Substitutions in a nanobody designed against a Paenibacillus DUF1934 domain-containing protein

Target sequence: MNEKRRVLIALESKQDGGAKTVQTFRGQFYPKDRSVYVRYDEDDELHGTVRTLLRWTPGELSLTRRGGVESEQTFAAGSRRPGRYRSPHLSFPLETETTELTAEQGGCGLPLTLQWSYTLHIGQQESSRFQLRLHIREDNS

Starting nanobody sequence: QVQLVETGGGLVQPGGSLRLSCTASGFTFGPLIPTWYRQAPGKQRELVAVIFASESRTNYTDSVRGRFTISRDNTKNMVYLQMNSLKPEDTAVYYCNVVLYRSWGQGTQVTVSS

Modelled complex:
Amino acid sequence: MNEKRRVLIALESKQDGGAKTVQTFRGQFYPKDRSVYVRYDEDDELHGTVRTLLRWTPGELSLTRRGGVESEQTFAAGSRRPGRYRSPHLSFPLETETTELTAEQGGCGLPLTLQWSYTLHIGQQESSRFQLRLHIREDNS
Amino acid sequence: QVQLVETGGGLVQPGGSLRLSCTASGFTFGPLIPTWYRQAPGKQRELVAVIFASESRTNYTDSVRGRFTISRDNTKNMVYLQMNSLKPEDTAVYYCNVVLYRSWGQGTQVTVSS
Repeated sequence: MNEKRRVLIALESKQDGGAKTVQTFRGQFYPKDRSVYVRYDEDDELHGTVRTLLRWTPGELSLTRRGGVESEQTFAAGSRRPGRYRSPHLSFPLETETTELTAEQGGCGLPLTLQWSYTLHIGQQESSRFQLRLHIREDNS
Repeated sequence: QVQLVETGGGLVQPGGSLRLSCTASGFTFGPLIPTWYRQAPGKQRELVAVIFASESRTNYTDSVRGRFTISRDNTKNMVYLQMNSLKPEDTAVYYCNVVLYRSWGQGTQVTVSS
């Protein structure tokens, strides 16, 4: 398939200006017209295999997780979007209010760097701000 | 660096009590949803307790309801699990975690035996 590419994914996250976390994954990159799809798995002792599908278009990023955890989050600059989280013992709606979503993309679609900042809202609870950076590069190994 | 550190485990007789603590560094529990999980030998990790930012919103797995109490102190950035009326089946490594985070600490061992 001339559109599917193996990739290495680095996801960095900071909450309220705190310490950075970094997660890495191996996955697949699917360019399609004006969209990019990225798929990767993670294995977790509690939830088993969880598959993430990332969809990006200019101005909008969505993350959908399936498996032992199910969730949907949408990030669109300047808007507050609904989402949800579900695991076997815990389920709740959430909202993401995104202030910034930017991208840098190489000429052949990779490397792709996405950065966004958002406020997480859960019910009537206090909110927290997050800064995310996602770097996707071809896996030539 | 983001870390979760569990303390307060130990050996206790049936009917006894222990209080577990969880300290976070590199982030705050604040608006997030801290949880306690446990893993007994040869079993999968299971949820024990969850506390939302509003302390009145808590939930427990059935086997510990009425015996365990989760609480939080946001000024100290700590989460606690008070465990009363302990039973041998409560023997496990106890872990704290935060919903949506993907990292685990080393846990703290609780052993209930005569």

The site on the target combines a hydrophobic patch around Y85, L90, F92 and I122 with an acidic stretch at E42, D44 and E45. Nanobody residues I33, V50, F52, V99 and L100 initially cover the patch, while its R45, R102 and W104 meet the acidic stretch. Numbering is sequential along each chain and follows no antibody scheme. All structures and binding outcomes here are computed rather than measured. Each round makes substitutions in the running best nanobody, and only predicted improvements are carried forward.

Round 1 substitutes L to F at position 32, where the CDR1 leucine grazes target Q15, L120 and F130. Once F32 is in the sequence, predicted affinity is much lower. No reliable complex emerges, possibly because the rigid ring fits poorly at this edge of the site.

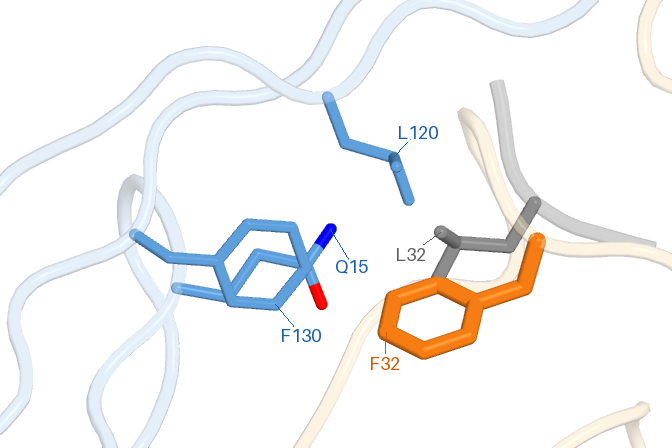
L to F at position 32 is shown near target Q15, L120 and F130, with the old side chain gray, the new one orange and target residues blue. Throughout, dashed lines are the polar contacts of just the one model drawn; the description keeps to bonds found in a majority of the models.

Round 2 substitutes L to V at position 100, where the CDR3 leucine rests on target Y85. The expectation is that this greatly weakens binding. The nanobody cannot be placed with confidence, and the shorter valine may fail to reach the hydrophobic patch.

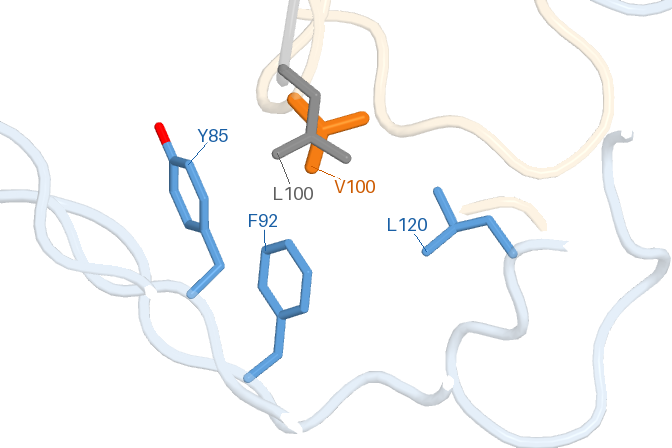
L to V at position 100 is shown with target Y85, F92 and L120.

Round 3 combines F to S at position 27 and I to M at position 33 in CDR1. F27 brushes target Q15, and I33 lies against target F92 and I122. If tested, the pair should come out far behind the running best. Its binding geometry is uncertain, and neither substitution can be singled out.

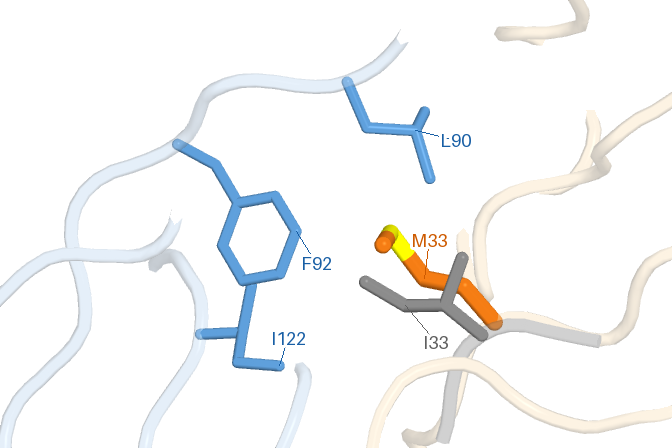
I to M at position 33 is shown with target L90, F92 and I122.

Round 4 substitutes L to F at position 100, again replacing the leucine on target Y85. With F100 in place, predicted affinity is higher, and this becomes the running best. The ring reaches target Y85, F92, L120 and F130, probably filling the patch more completely. The nanobody shifts, losing hydrogen bonds to target Q15 and A19 while its P31 gains a backbone hydrogen bond with target S127.

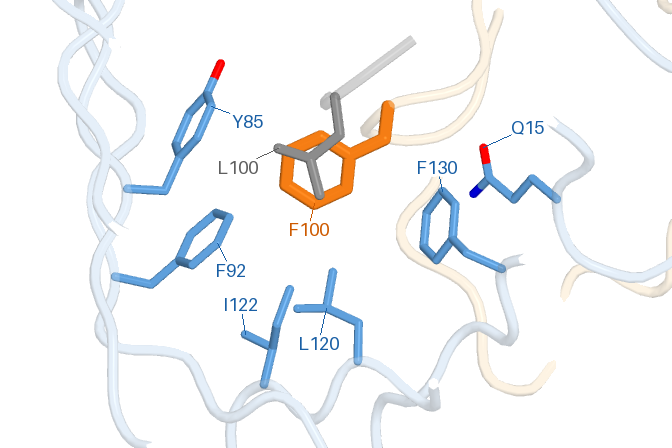
L to F at position 100 is shown with target Y85, F92, L120 and F130.

Round 5 combines F to S at position 27, L to E at position 32 and Y to V at position 101. F27 contacts target D16, L32 skims target D16, S127 and S128, and Y101 lies on target Q15 and bonds to it through the backbone. The prediction is that binding weakens sharply. S27 and V101 make little contact, while E32 hydrogen-bonds to target Q15 but sits near the like charge of target D16. Repulsion and lost packing may both contribute.

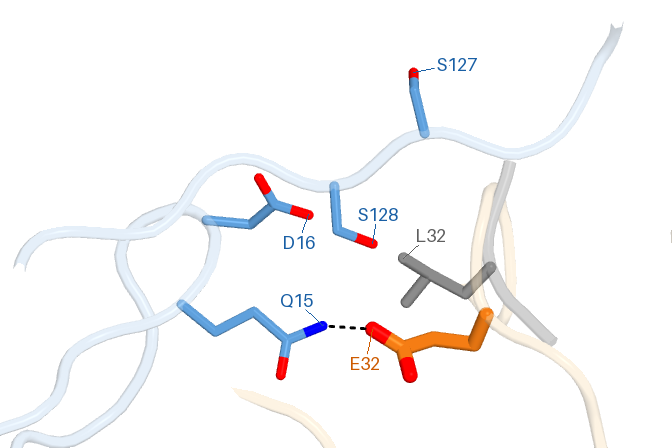
L to E at position 32 is shown with target Q15, D16, S127 and S128.

Round 6 substitutes F to S at position 100, where the ring touches target Y85, F92, L120 and F130. In a test, this variant should fall far behind the running best. No dependable complex is modelled, probably because a small polar side chain leaves the hydrophobic patch unfilled.

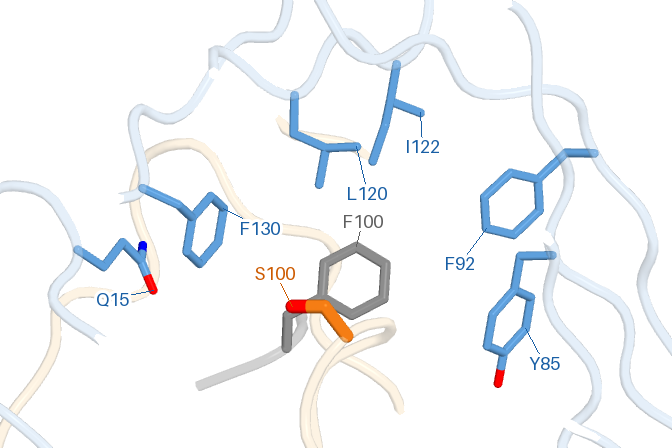
F to S at position 100 is shown with target Y85, F92, L120 and F130.

Round 7 combines F to Q at position 27 and F to Y at position 52. F27 contacts target D16, and F52 in CDR2 covers target L90, F92 and E126. Once both are present, affinity is expected to be much lower. Q27 and Y52 hydrogen-bond to the target backbone at S127 and S91, respectively, and Y52 still touches target L90 and F92. Nanobody P31 loses its bond to target S127, and the new bonds may not repay the cost of removing water from polar groups.

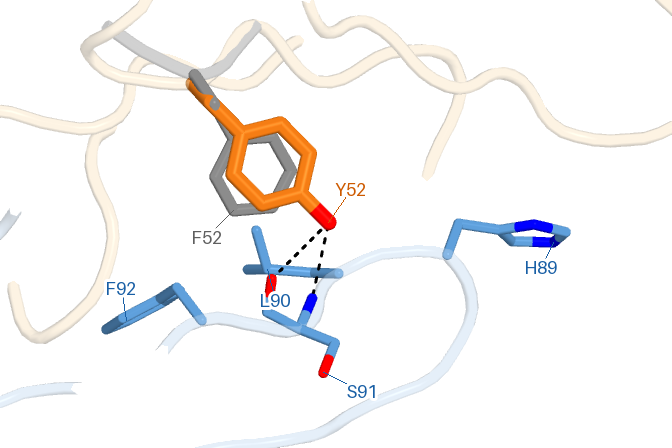
F to Y at position 52 is shown with target L90, S91 and F92, with the old nanobody laid onto the new pose.

Round 8 combines P to G at position 31 and R to K at position 102. P31 shares a backbone bond with target S127, while R102 hydrogen-bonds to target Q23 and forms salt bridges with target E42 and D44. The pair is predicted to strengthen binding and joins the running best. G31 touches the target only lightly, and K102 keeps just the E42 bridge. The nanobody shifts, and its G26 and T28 regain backbone bonds to target A19 and Q15. Glycine may let CDR1 settle, although its effect is not isolated.

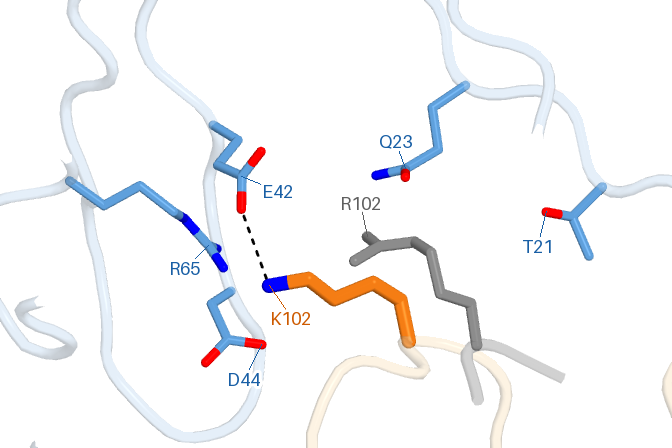
R to K at position 102 is shown with target Q23, E42, D44 and R65.

Round 9 substitutes F to L at position 52, whose ring now lies on target L90, F92 and I122. If tested, it should trail the running best by a wide margin. L52 only grazes target L90 and F92, and the nanobody moves, losing its bonds to target A19 and Q15. In this sequence context, the ring may help hold the orientation.

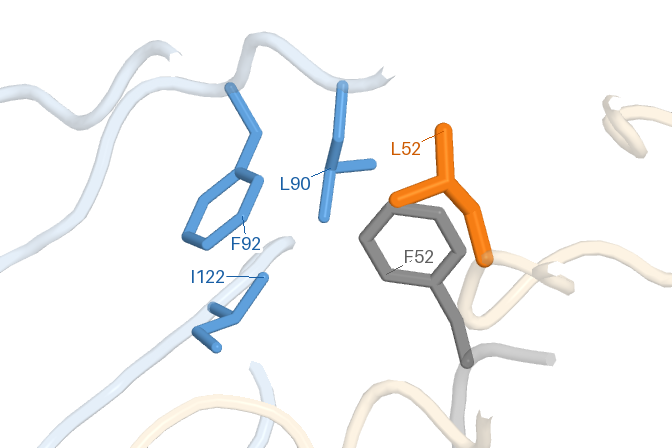
F to L at position 52 is shown with target L90, F92 and I122.

Round 10 combines G to K at position 30, I to V at position 33 and E to N at position 55. I33 touches target F92 and I122, while G30 and E55 have no lasting contact. With all three present, modelled affinity is higher, giving a new running best. K30 lies against target E126, V33 retains target I122, and N55 stays free. Nanobody F100 loses target F92 and now rests on target Y85 and L94. A positive charge beside the target glutamate plausibly helps, but the credit cannot be divided.

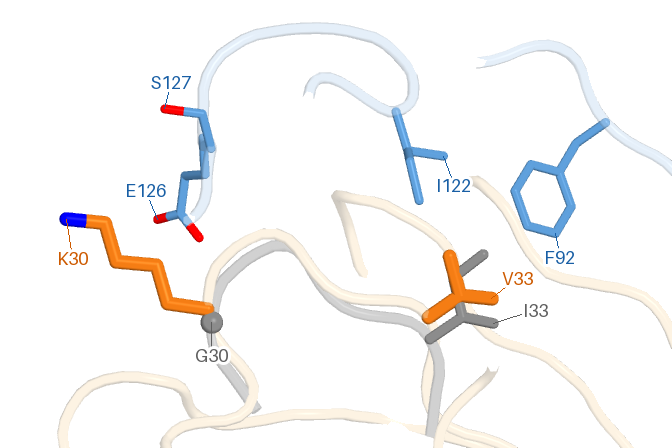
I to V at position 33 and G to K at position 30 are shown with target F92, I122 and E126.

Round 11 combines G to W at position 31, V to T at position 33 and F to Y at position 100. G31 skims target I122 and E126 through S128, V33 meets target I122, and F100 contacts target Y85 and L94. The expected result is much weaker binding. No trustworthy placement is found, perhaps because tryptophan crowds the loop or the new hydroxyls face nonpolar surfaces.

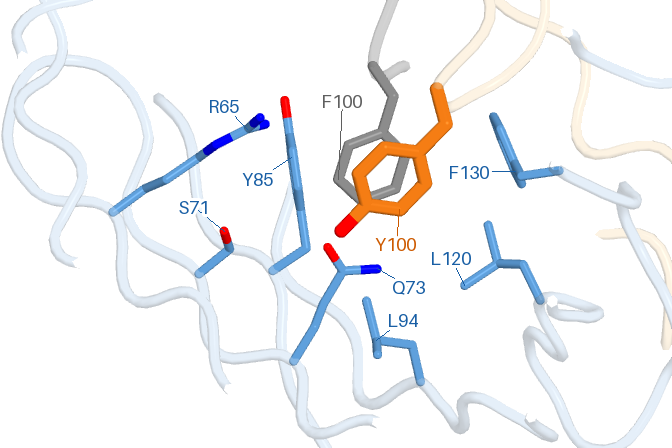
F to Y at position 100 is shown with target Y85, L94, L120 and F130.

Round 12 combines T to E at position 28, L to I at position 32 and Y to L at position 101. The T28 backbone bonds to target Q15, L32 touches target S128 and F130, and Y101 has no persistent partner. If tested, this set should come out behind the running best. E28 keeps the bond, I32 retains only target F130, and L101 remains free. Nanobody K30 also leaves target E126, suggesting that CDR1 sits less snugly.

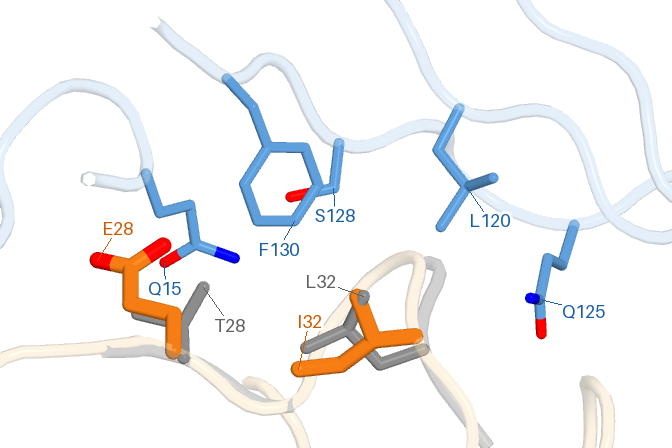
L to I at position 32 and T to E at position 28 are shown with target Q15, S128 and F130.

Round 13 combines F to L at position 27, T to I at position 28 and F to N at position 100. F27 brushes target Q15, T28 bonds to it, and F100 rests on target Y85 and L94. Once these are introduced, predicted affinity is far lower. The nanobody shifts, with L27 and I28 making only glancing contact. N100 touches target F130 and hydrogen-bonds to target Q73 and Y118, which may be a poor exchange for aromatic packing.

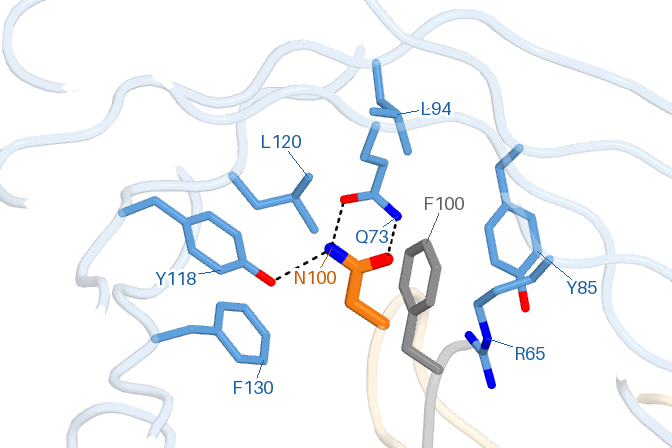
F to N at position 100 is shown with target Q73, Y85, L94, Y118 and F130.

Round 14 combines T to H at position 28 and V to D at position 33, whose old residues meet target Q15 and I122, respectively. The prediction is that binding weakens greatly. The complex is not confidently resolved, and a carboxylate facing hydrophobic target I122 is a plausible cause, though H28 may contribute.

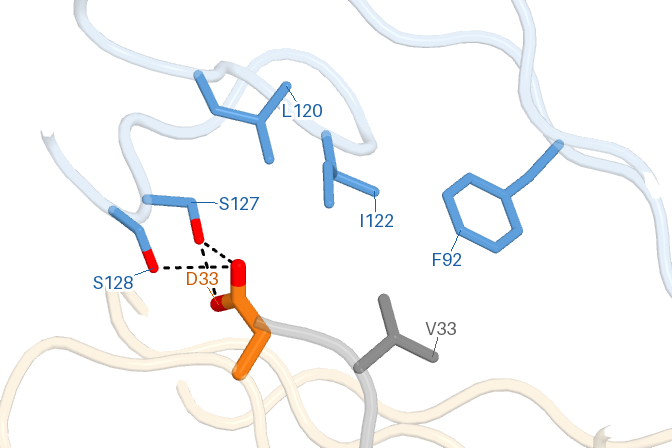
V to D at position 33 is shown with target F92, L120 and I122.

Round 15 repeats F to L at position 52, where the ring now contacts only target F92. In a test, it should come out about level with the running best, so F52 stays. L52 keeps that contact, and hydrogen bonds appear from nanobody L32, L52 and R72 to target Q125 and from nanobody G31 to target E126. These bonds, or the ring's reduced role, may explain the difference from round 9.

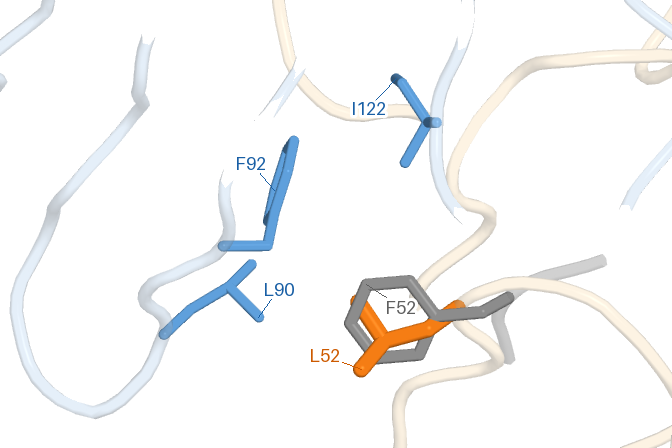
F to L at position 52 is shown beside target L90, F92 and I122.

Round 16 combines K to R at position 30 and Y to M at position 101. K30 lies on target E126, and Y101 has no stable contact. With both in place, predicted affinity is essentially unchanged, and neither is kept. R30 adds a salt bridge to target E126 while M101 stays free, suggesting that either positive side chain suits position 30.

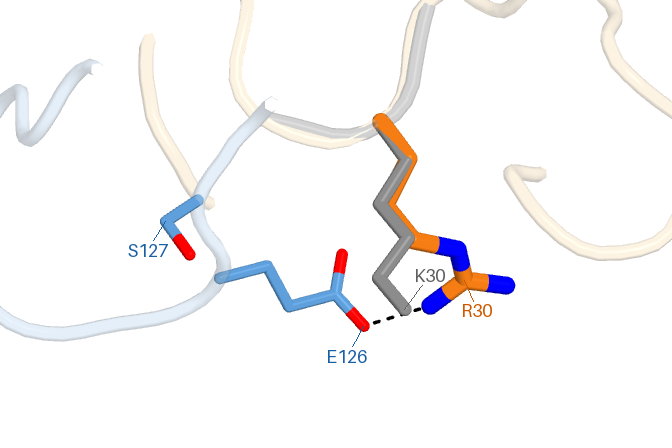
K to R at position 30 is shown with target E126 and S127.

Round 17 combines V to I at position 33, T to M at position 35 and F to N at position 100. V33 touches target I122, T35 grazes target L90, and F100 contacts target Y85 and L94. Binding is expected to weaken substantially. No reliable arrangement emerges. Earlier designs accommodate I33, so loss of the ring or added bulk at position 35 seems the likelier cause.

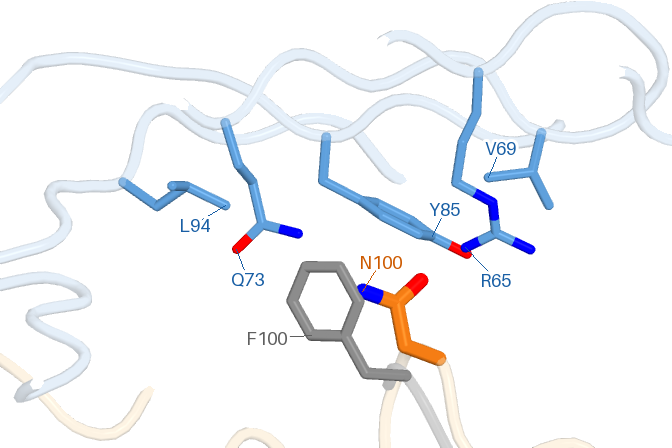
F to N at position 100 is shown with target Q73, Y85 and L94, with the variant laid onto the earlier design's pose.

Round 18 combines T to H at position 28 and V to W at position 99. The T28 backbone bonds to target Q15, and V99 sits against target Y85 and F92. If tested, the pair should land far behind the running best. Its placement is uncertain. Tryptophan may be too large between the two target rings, but H28 also occurs in round 14 and cannot be excluded.

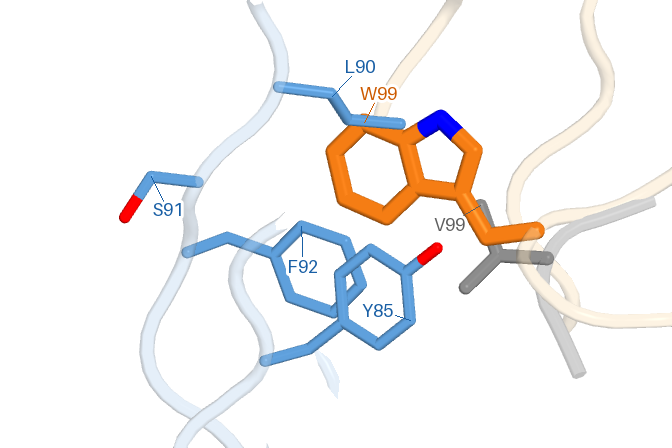
V to W at position 99 is shown with target Y85, L90 and F92, with the variant laid onto the earlier design's pose.

The overall best design comes from round 10: QVQLVETGGGLVQPGGSLRLSCTASGFTFKGLVPTWYRQAPGKQRELVAVIFASNSRTNYTDSVRGRFTISRDNTKNMVYLQMNSLKPEDTAVYYCNVVFYKSWGQGTQVTVSS

It differs from the start by carrying K30, G31, V33, N55, F100 and K102. Its interface is modelled with confidence, and it is predicted to bind far better than the starting nanobody.

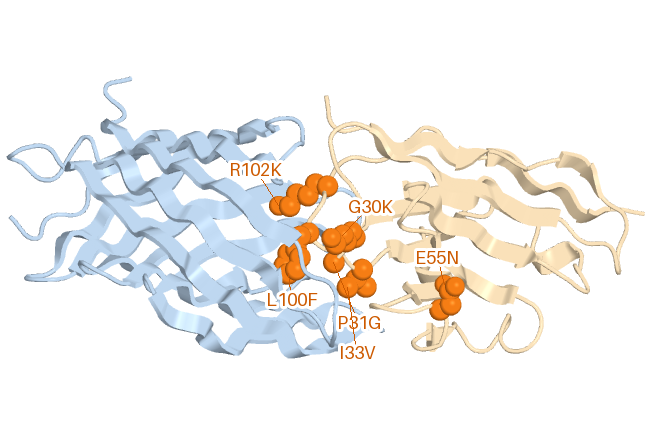
The whole final complex is shown with the target pale blue, the nanobody pale orange and the side chains that differ from the start as orange spheres.

The predictions favor a binder that covers this target's hydrophobic patch with closely fitting nonpolar side chains. The clearest preference is at nanobody position 100, against target Y85 and L94, where phenylalanine outperforms leucine, and valine and serine fare much worse. Nanobody V99, V33, V50 and F52 cover target Y85, F92, I122 and L90, with L32 against target F130. Leucine can replace F52 in only one of the two contexts tried.

Around this core, the favored designs place positive residues at nanobody positions 30, 45 and 102, facing target E126, E45 and E42. They also carry glycine at position 31 and CDR1 backbone bonds to target Q15 and A19, although none of these features is tested alone. The predictions argue against a small or polar residue at position 100 and phenylalanine at position 32. Less certainly, because the substitutions come in groups, they disfavor acidic residues at positions 32 and 33, tryptophan at positions 31 and 99, and replacing F27 or T28.